The binder covers a patch of β-sheet on proteasome assembly chaperone 3 from Hymenoptera, where aromatic and aliphatic side chains lie among polar and charged ones, bordered by loops and the chain's N-terminus.

The target sequence is: MPKSTYNCGILVNGNHTDIVLKIYSNRLFLIVTQFEKLGSLVTVNRGSPINQFDSDIYTAQTIFGNDSEKIHAAARYIAESIKIDRPLLISIALKDYELLTVKKIVAAIKKVKEN

The binder is a nanobody (VHH) with this starting sequence: EVQLLESGGGEVQPGGSLRLSCAASGFNFDDLILSWYRQAPGKQREWVSTIIFGGRSNYAESVKGRFTISRDNAKNTLYLQMSSLRAEDTAVYYCATLDLGDYNDPLGNLDYWGQGTLVTVKP

Predicted starting complex, target first:
């Protein structure tokens, strides 16, 4: 499957935010950053063998960086909202991880694919 | 055949500097997430630094301000410039990579590892 790359820069709550989406045959790679740094690198997969009553459960795992539940929740929310069809690898560095901030990020990601 | 090959280790005095290299062959270098790890004798392997395409990077707190990760895309080579070295930096240093262009692990575990290069900091 050919590689596709999408990018944009936007303001989220007055903060410059860089978004890069690279589509690979085996995974999605997403950068969302309000800093010059990599931030946390987190994987998100759909489905949990343990919970057969909820097929939309997303599991997050930190590879590098801050391993906080706020970051995991944001990563899972993004994965669910953009309806990933393959594992997501996300490099995320935000000044805050409030739901309203993350919703604006999701809207921007959806727009970046449309272009 | 894919291969990661580290070099540049050796003995150095406290406060000294070393530059480690990791040559990557058999990869599309732009698709690699490139990391340095280290393992001191009897300790768990610990993450040191990671760099992605475009040059964005991150560091373990213990090495911030002393170590610099970089990549030379023309030479398919990853570097770690170490300065202000301390005894606790003594370890075998490994380069490792996740190949975004080749599916190996949906959980994002690092797929490929070098053999390591020894760094010894002595008084």
């Amino acid at each position: 499957m050919p590689k596709s790359t999408y990018n944009c820069g936007i303001l989220v709550n007055g903060n410059h935010t860089d978004i890069v989406l690279k589509i690979y045959s085996n995974r999605l790679f997403l950068i969302v950053t309000q800093f010059e740094k990599l931030g946390s690198l987190v994987t998100v997969n759909r489905g949990s063998p343990i919970n057969q009553f909820d097929s939309d459960i997303y599991t997050a795992q930190t590879i590098f960086g801050n391993d906080s539940e706020k970051i995991h929740a944001a990563a899972r929310y993004i994965a669910e909202s953009i309806k990933i069809d393959r594992p997501l690898l996300i490099s995320i560095a935000l000044k805050d991880y409030e739901l309203l901030t993350v919703k604006k990020i999701v809207a921007a990601i959806k727009k970046v694919k449309e272009n | 055949e894919v291969q990661l090959l580290e070099s540049g280790g050796g003995e150095v005095q406290p406060g000294g500097s070393l530059r480690l290299s990791c040559a990557a062959s058999g990869f599309n270098f732009d698709d690699l997430i490139l990391s340095w790890y280290r393992q001191a004798p009897g300790k768990q392997r610990e993450w040191v630094s990671t760099i992605i395409f475009g040059g964005r990077s991150n560091y373990a707190e213990s090495v911030k301000g002393r170590f610099t990760i970089s990549r030379d895309n023309a030479k398919n080579t990853l570097y770690l410039q170490m300065s202000s070295l301390r005894a606790e930096d003594t370890a075998v240093y490994y380069c490792a990579t996740l190949d975004l262009g080749d599916y190996n692990d949906p959980l994002g575990n690092l797929d490929y590892w070098g053999q390591g290069t020894l760094v010894t900091v002595k008084p």

Numbering runs sequentially along each chain and follows no antibody scheme. All structures and changes in binding here come from computation, not experiment. Each mutant is built on and compared with the baseline, the best design up to that point.

What does D to W at position 31 do, given that this CDR1 aspartate forms a salt bridge with target K3 and both hydrogen-bonds to and rests against target Y24?

The mutant ranks worse and is set aside. The calculation cannot place it reliably, but tryptophan removes the negative charge and adds bulk, which probably costs both polar contacts.

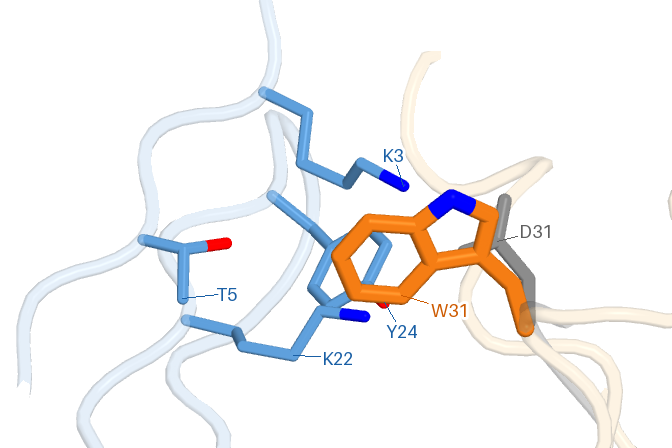
D to W at position 31, laid onto the baseline pose, with the old side chain gray, the new one orange, and target K3, T5, K22 and Y24 blue. Dashes in these pictures mark polar contacts in a single prediction; some don't hold up in repeat predictions, and the text doesn't count them.

In CDR2, I52 lies against target F29, I31 and L38. How does I to S at position 52 fare?

It brings a large predicted loss, so isoleucine stays. No dependable pose emerges; a small, polar serine presumably leaves this hydrophobic patch poorly covered.

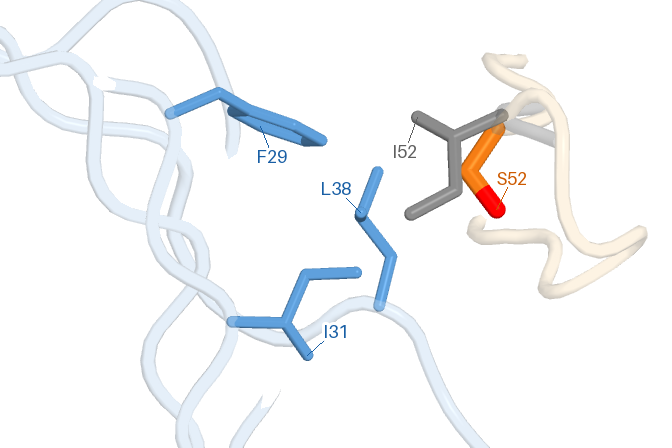
I to S at position 52, laid onto the baseline pose, with target F29, I31 and L38.

What follows from D to S at position 105, a CDR3 residue whose backbone hydrogen-bonds to target R27?

The calculation favors it, and S105 joins the baseline. The serine has no consistent target contact, while binder D31 gains a hydrogen bond to the backbone of target M1. The local contacts do not explain the gain.

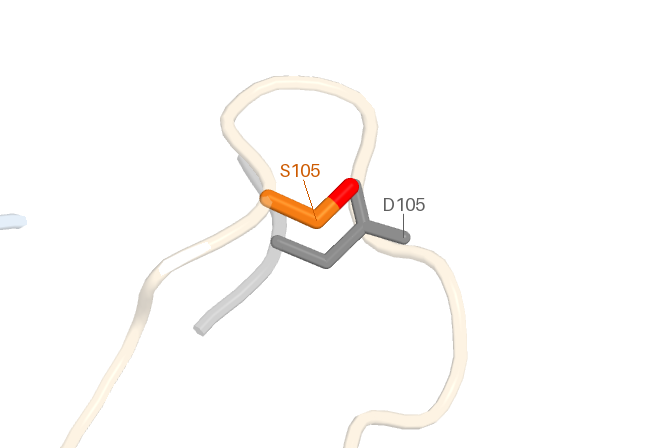
D to S at position 105, with no target residue near enough to draw.

Binder Y103, also in CDR3, leans on target N26. How does Y to E at position 103 compare?

This is a predicted gain, and E103 is carried forward. Glutamate touches and hydrogen-bonds to target S25, its backbone bonds to target N26, and the backbone of binder D102 gains a bond to target R27. This polar loop seems to suit a carboxylate better than an aromatic ring.

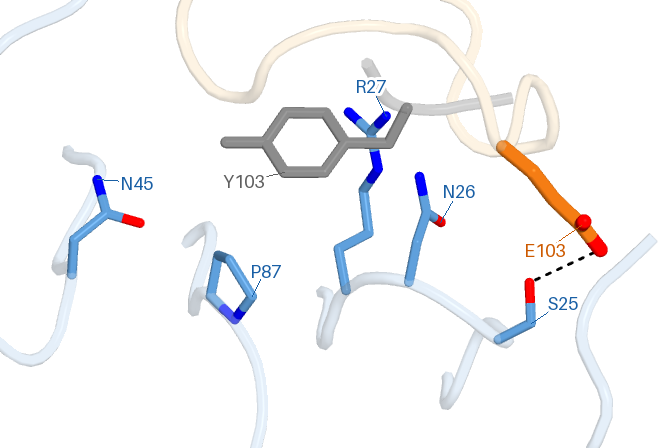
Y to E at position 103, with target S25, N26 and R27.

What happens with L to D at position 100, where the CDR3 leucine sits against target Y24 and F29?

The replacement is strongly disfavored and is dropped. Its pose is uncertain, but a charge pressed against aromatic rings would likely give up its water for little in return.

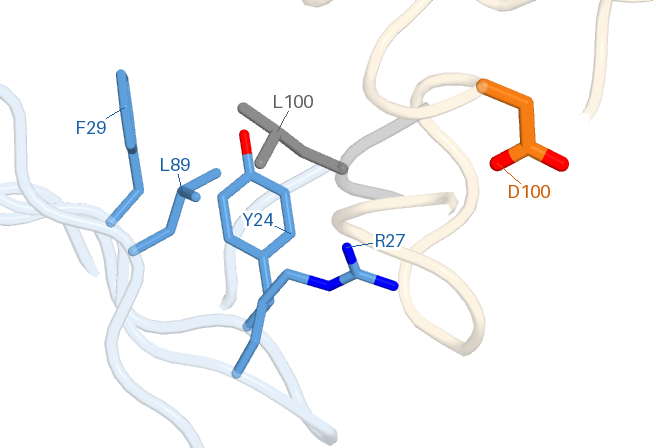
L to D at position 100, laid onto the baseline pose, with target Y24, R27, F29 and L89.

Binder D31 now hydrogen-bonds to the backbone of target M1 while keeping its contacts with target Y24. What does D to W at position 31 do in this setting?

It ranks far worse, and aspartate remains. Again no reliable pose results. Losses in both settings suggest that this spot needs a compact hydrogen-bond acceptor or lacks room for a large ring.

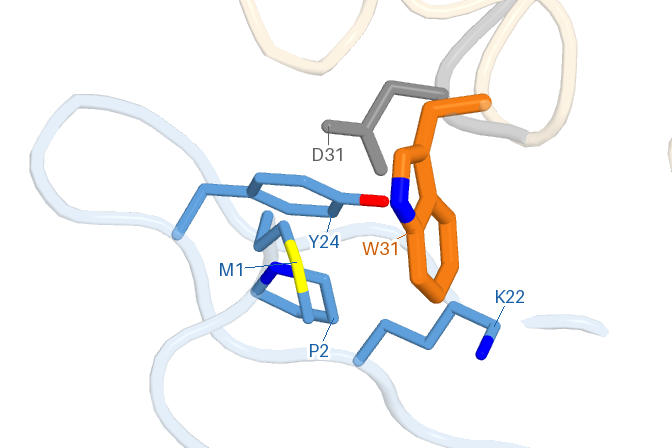
D to W at position 31, with target M1, P2, K22 and Y24.

How does I to L at position 52 fare, exchanging the residue against target F29, I31 and L38 for its isomer?

The predicted loss is large, and the baseline stands. Leucine touches the same residues, binder N58 gains a hydrogen bond to the backbone of target G39, and binder K64 no longer sits near the like charge of target K37. None of this explains the loss. Possibly the site needs a hydrophobic side chain branched at the β-carbon, as isoleucine is and leucine is not.

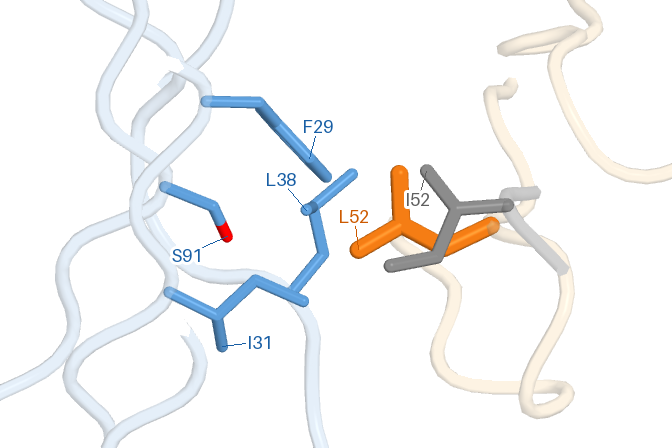
I to L at position 52, with target F29, I31, L38 and S91.

In CDR2, N58 touches target L38 and hydrogen-bonds to its backbone; in CDR3, G101 just grazes target M1 and Y24. What comes of pairing N to E at position 58 with G to I at position 101?

The ranking is about the same, and neither is kept. E58 contacts target L38, G39 and F64 and bonds to the G39 backbone, while I101 meets target Y24. However, binder E103 trades its backbone bond to target N26 for simple contact, and binder L107 leaves target R27 and T43. Gains and losses may cancel, though the replacements cannot be judged separately.

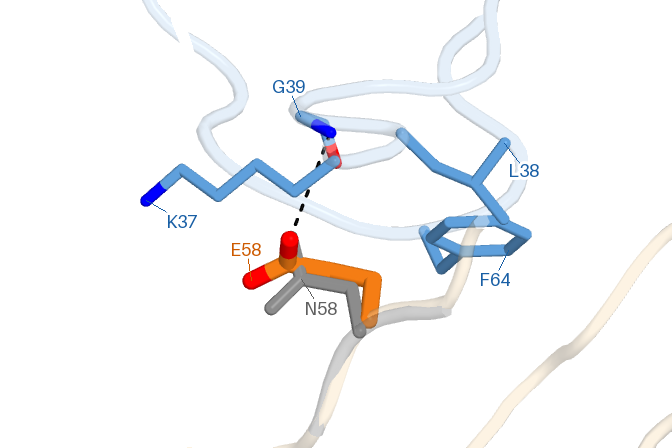
N to E at position 58, with target K37, L38, G39 and F64.

What is the effect of L to G at position 107, where the CDR3 leucine rests on target R27, T43 and P87?

The prediction hardly moves, and leucine stays. Glycine only brushes target R27, while the backbone of binder S105 gains a hydrogen bond to target N26. Either the leucine contributes little or the loop adjusts to compensate.

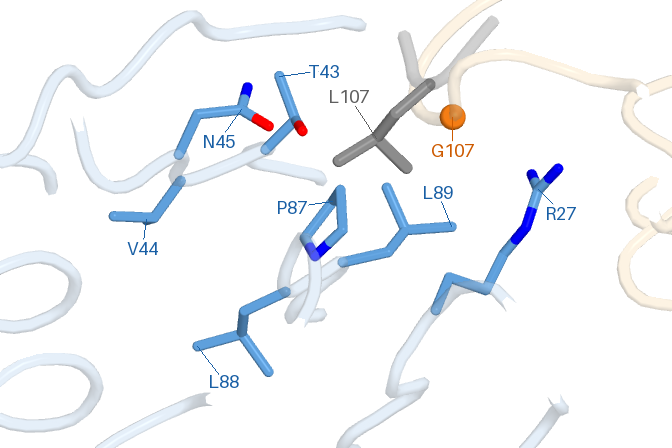
L to G at position 107, with target R27, T43 and P87.

Binder G101 skims target M1 and Y24, and the backbone of binder D102 hydrogen-bonds to target N26 and R27. How do G to R at position 101 and D to L at position 102 fare together?

The calculation disfavors the pair, so both are discarded. R101 lies on target Y24 and L102 keeps the backbone bonds, but binder E103 loses its hydrogen bonds to target S25 and N26 and merely rests against N26. That disruption may explain the loss, which cannot be assigned to either replacement alone.

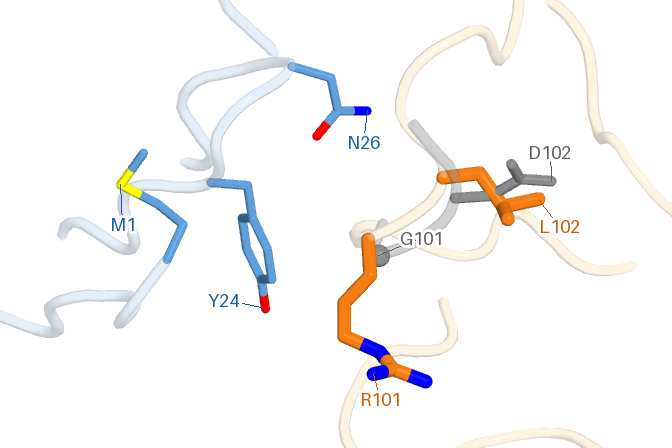
G to R at position 101 and D to L at position 102, with target M1, Y24 and N26.

What about E to D at position 103, shortening the residue that touches target S25 and hydrogen-bonds to S25 and N26?

The mutant ranks about level with the baseline, which keeps glutamate. Aspartate retains the hydrogen bonds, although it no longer nestles against S25 and binder F53 loses contact with target K22 and F29. The bonds seem to matter more than side-chain length.

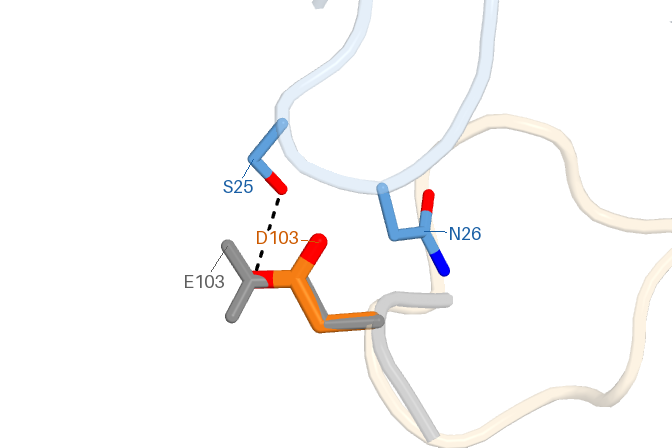
E to D at position 103, with target S25 and N26.

In CDR2, R56 forms a salt bridge with target D18 and lies along target K37 and L38. What does R to H at position 56 bring?

It brings a predicted loss, so arginine is retained. Histidine touches target E36 and L38 and hydrogen-bonds to the E36 backbone. Shorter and mostly uncharged, it forgoes the salt bridge, which is the likely cost.

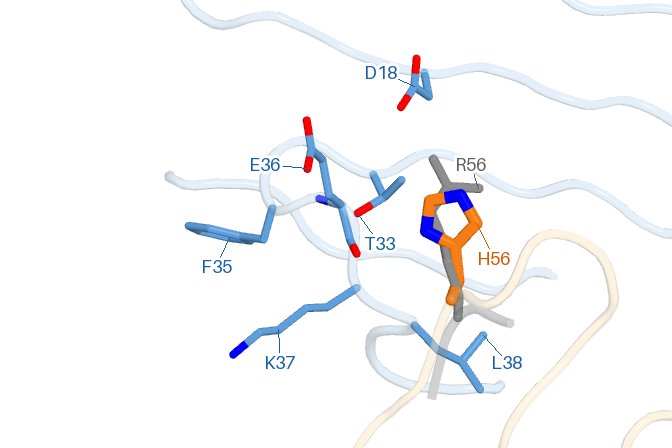
R to H at position 56, with target D18, E36, K37 and L38.

How does the calculation treat L to W at position 100, against target Y24 and F29?

It disfavors the mutant strongly, and leucine stays. Tryptophan keeps those contacts, reaches target R27, L28, T43, P87, L88 and L89, and hydrogen-bonds with R27 and L28. Yet binder D31 loses its hold on target Y24, and binder I52 leaves target F29. The large ring probably wedges the neighboring interface apart, so a residue can gain contacts at the design's expense.

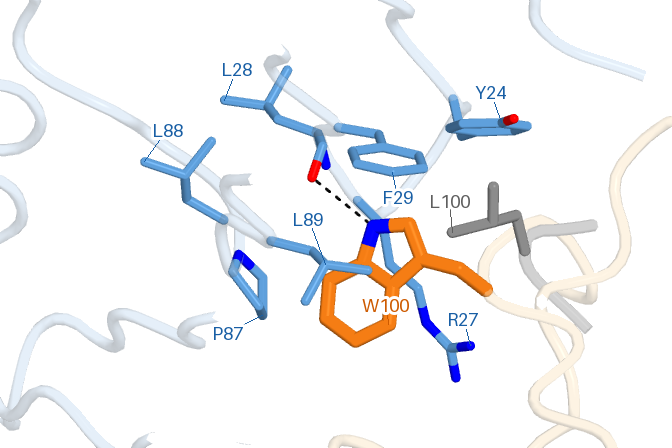
L to W at position 100, with target Y24, R27, L28, F29, P87, L88 and L89.

Binder I52 contacts target F29, I31 and L38, and L98 in CDR3 contacts target L89. What results from I to V at position 52 together with L to I at position 98?

The pair ranks better, and both enter the baseline. V52 touches only target L38, and I98 still meets target L89. The contacts do not explain the gain, and neither replacement can take sole credit, though valine does preserve β-branching at position 52.

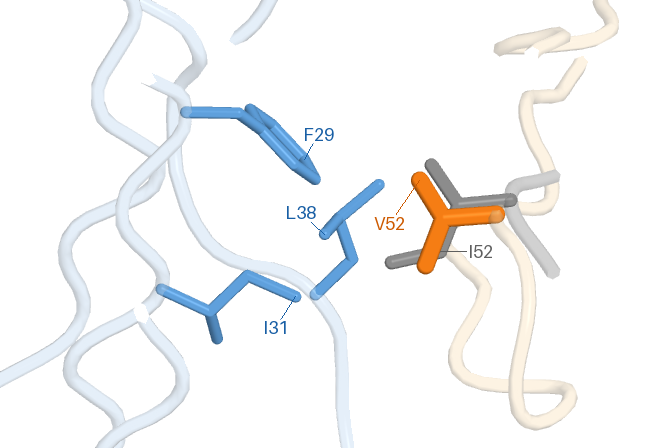
I to V at position 52, with target F29, I31 and L38.

With valine now resting on target L38, where does V to L at position 52 rank?

It ranks far worse, leaving valine in place. No trustworthy pose is found. Leucine has now lost to both isoleucine and valine, which supports the inference that shape matters here as well as hydrophobicity.

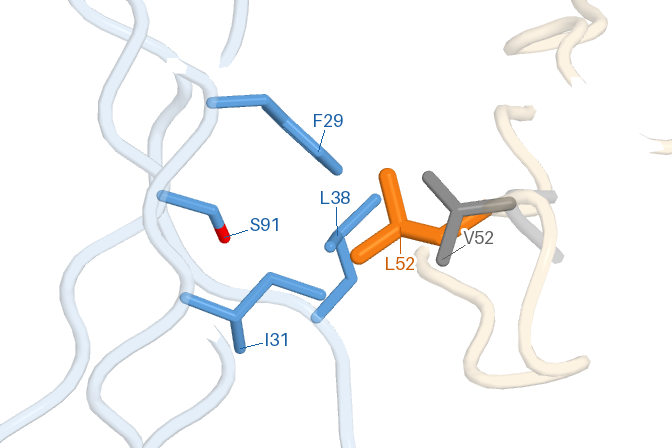
V to L at position 52, laid onto the baseline pose, with target F29, I31, L38 and S91.

The neighboring binder residue F53 covers target V20, K22 and F29. What happens with F to Q at position 53?

There is essentially no predicted change, and phenylalanine stays. Glutamine hydrogen-bonds to target K22, and binder V52 comes into contact with target F29, which together may offset the missing ring.

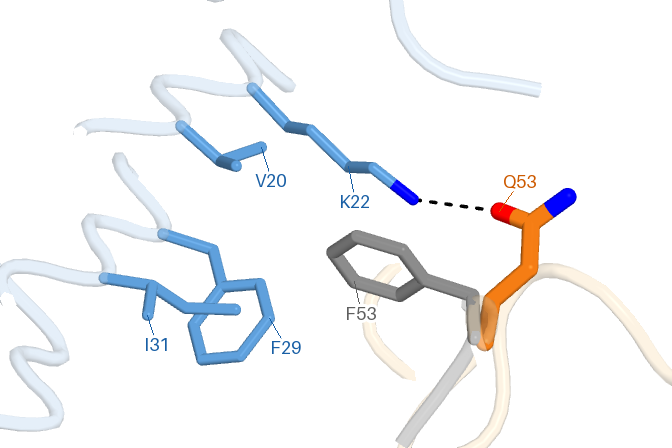
F to Q at position 53, with target V20, K22, F29 and I31.

What does N to G at position 109 do, where the CDR3 asparagine has no lasting contact with the target?

The replacement is favored by the calculation and is kept. Glycine makes only glancing contact with target I63, too little to explain the gain. Its backbone freedom may let the loop settle more easily.

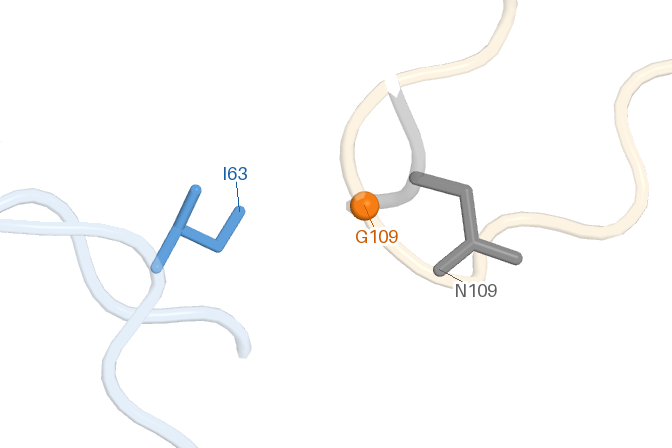
N to G at position 109, with target I63.

Binder I98 sits against target L89. How does I to Y at position 98 compare?

The result is a large predicted loss, and isoleucine remains. Tyrosine touches target I63 as well as L89, and binder I33 gains contact with target L41. Meanwhile binder L107 leaves target R27, and binder S105 bonds to that arginine through its backbone instead of its side chain. The ring may be too bulky for a site that accepts leucine or isoleucine, shifting CDR3.

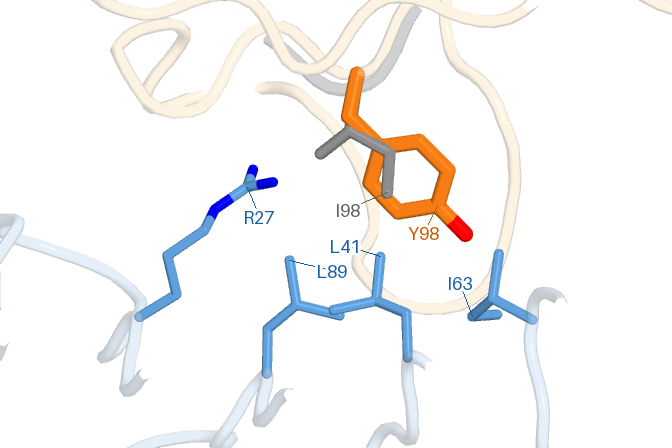
I to Y at position 98, with target R27, L41, I63 and L89.

The best design overall carries I to V at position 52, L to I at position 98, Y to E at position 103, D to S at position 105 and N to G at position 109. It ranks far better than the start, and its interface is predicted with confidence.

Its sequence is: EVQLLESGGGEVQPGGSLRLSCAASGFNFDDLILSWYRQAPGKQREWVSTIVFGGRSNYAESVKGRFTISRDNAKNTLYLQMSSLRAEDTAVYYCATIDLGDENSPLGGLDYWGQGTLVTVKP

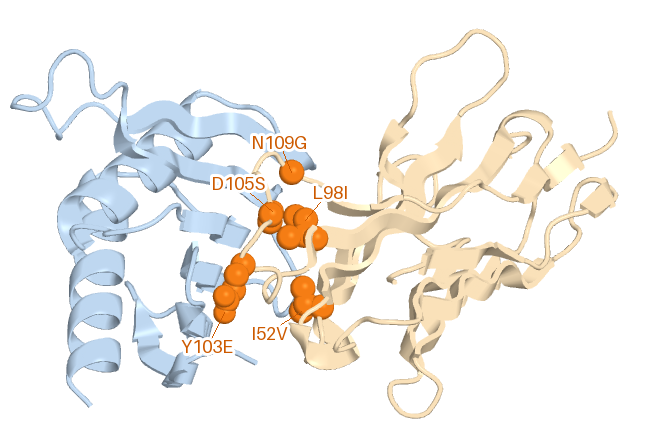
The whole final complex, with the target pale blue, the binder pale orange and the side chains that differ from the start as orange spheres.

The predictions favor a binder that covers target Y24, F29, L38 and L89 with closely fitting aliphatic side chains: β-branched valine or isoleucine at position 52, isoleucine or leucine at 98, and leucine at 100. Binder I33, W47 and T50 extend this cover, and binder S57 pairs backbone to backbone with target L38, though no mutant tests them.

Around that core, the predictions favor aspartate at 31 for target M1 and Y24, arginine at 56 for target D18, and either acidic residue at 103 for target S25 and N26. Serine at 105 and glycine at 109 are also favored, for less evident reasons, while positions 53 and 107 tolerate the replacements tried. The things to avoid, by these calculations, are tryptophan at 31 or 100, tyrosine at 98, aspartate at 100, serine or leucine at 52, and giving up the salt bridge at 56.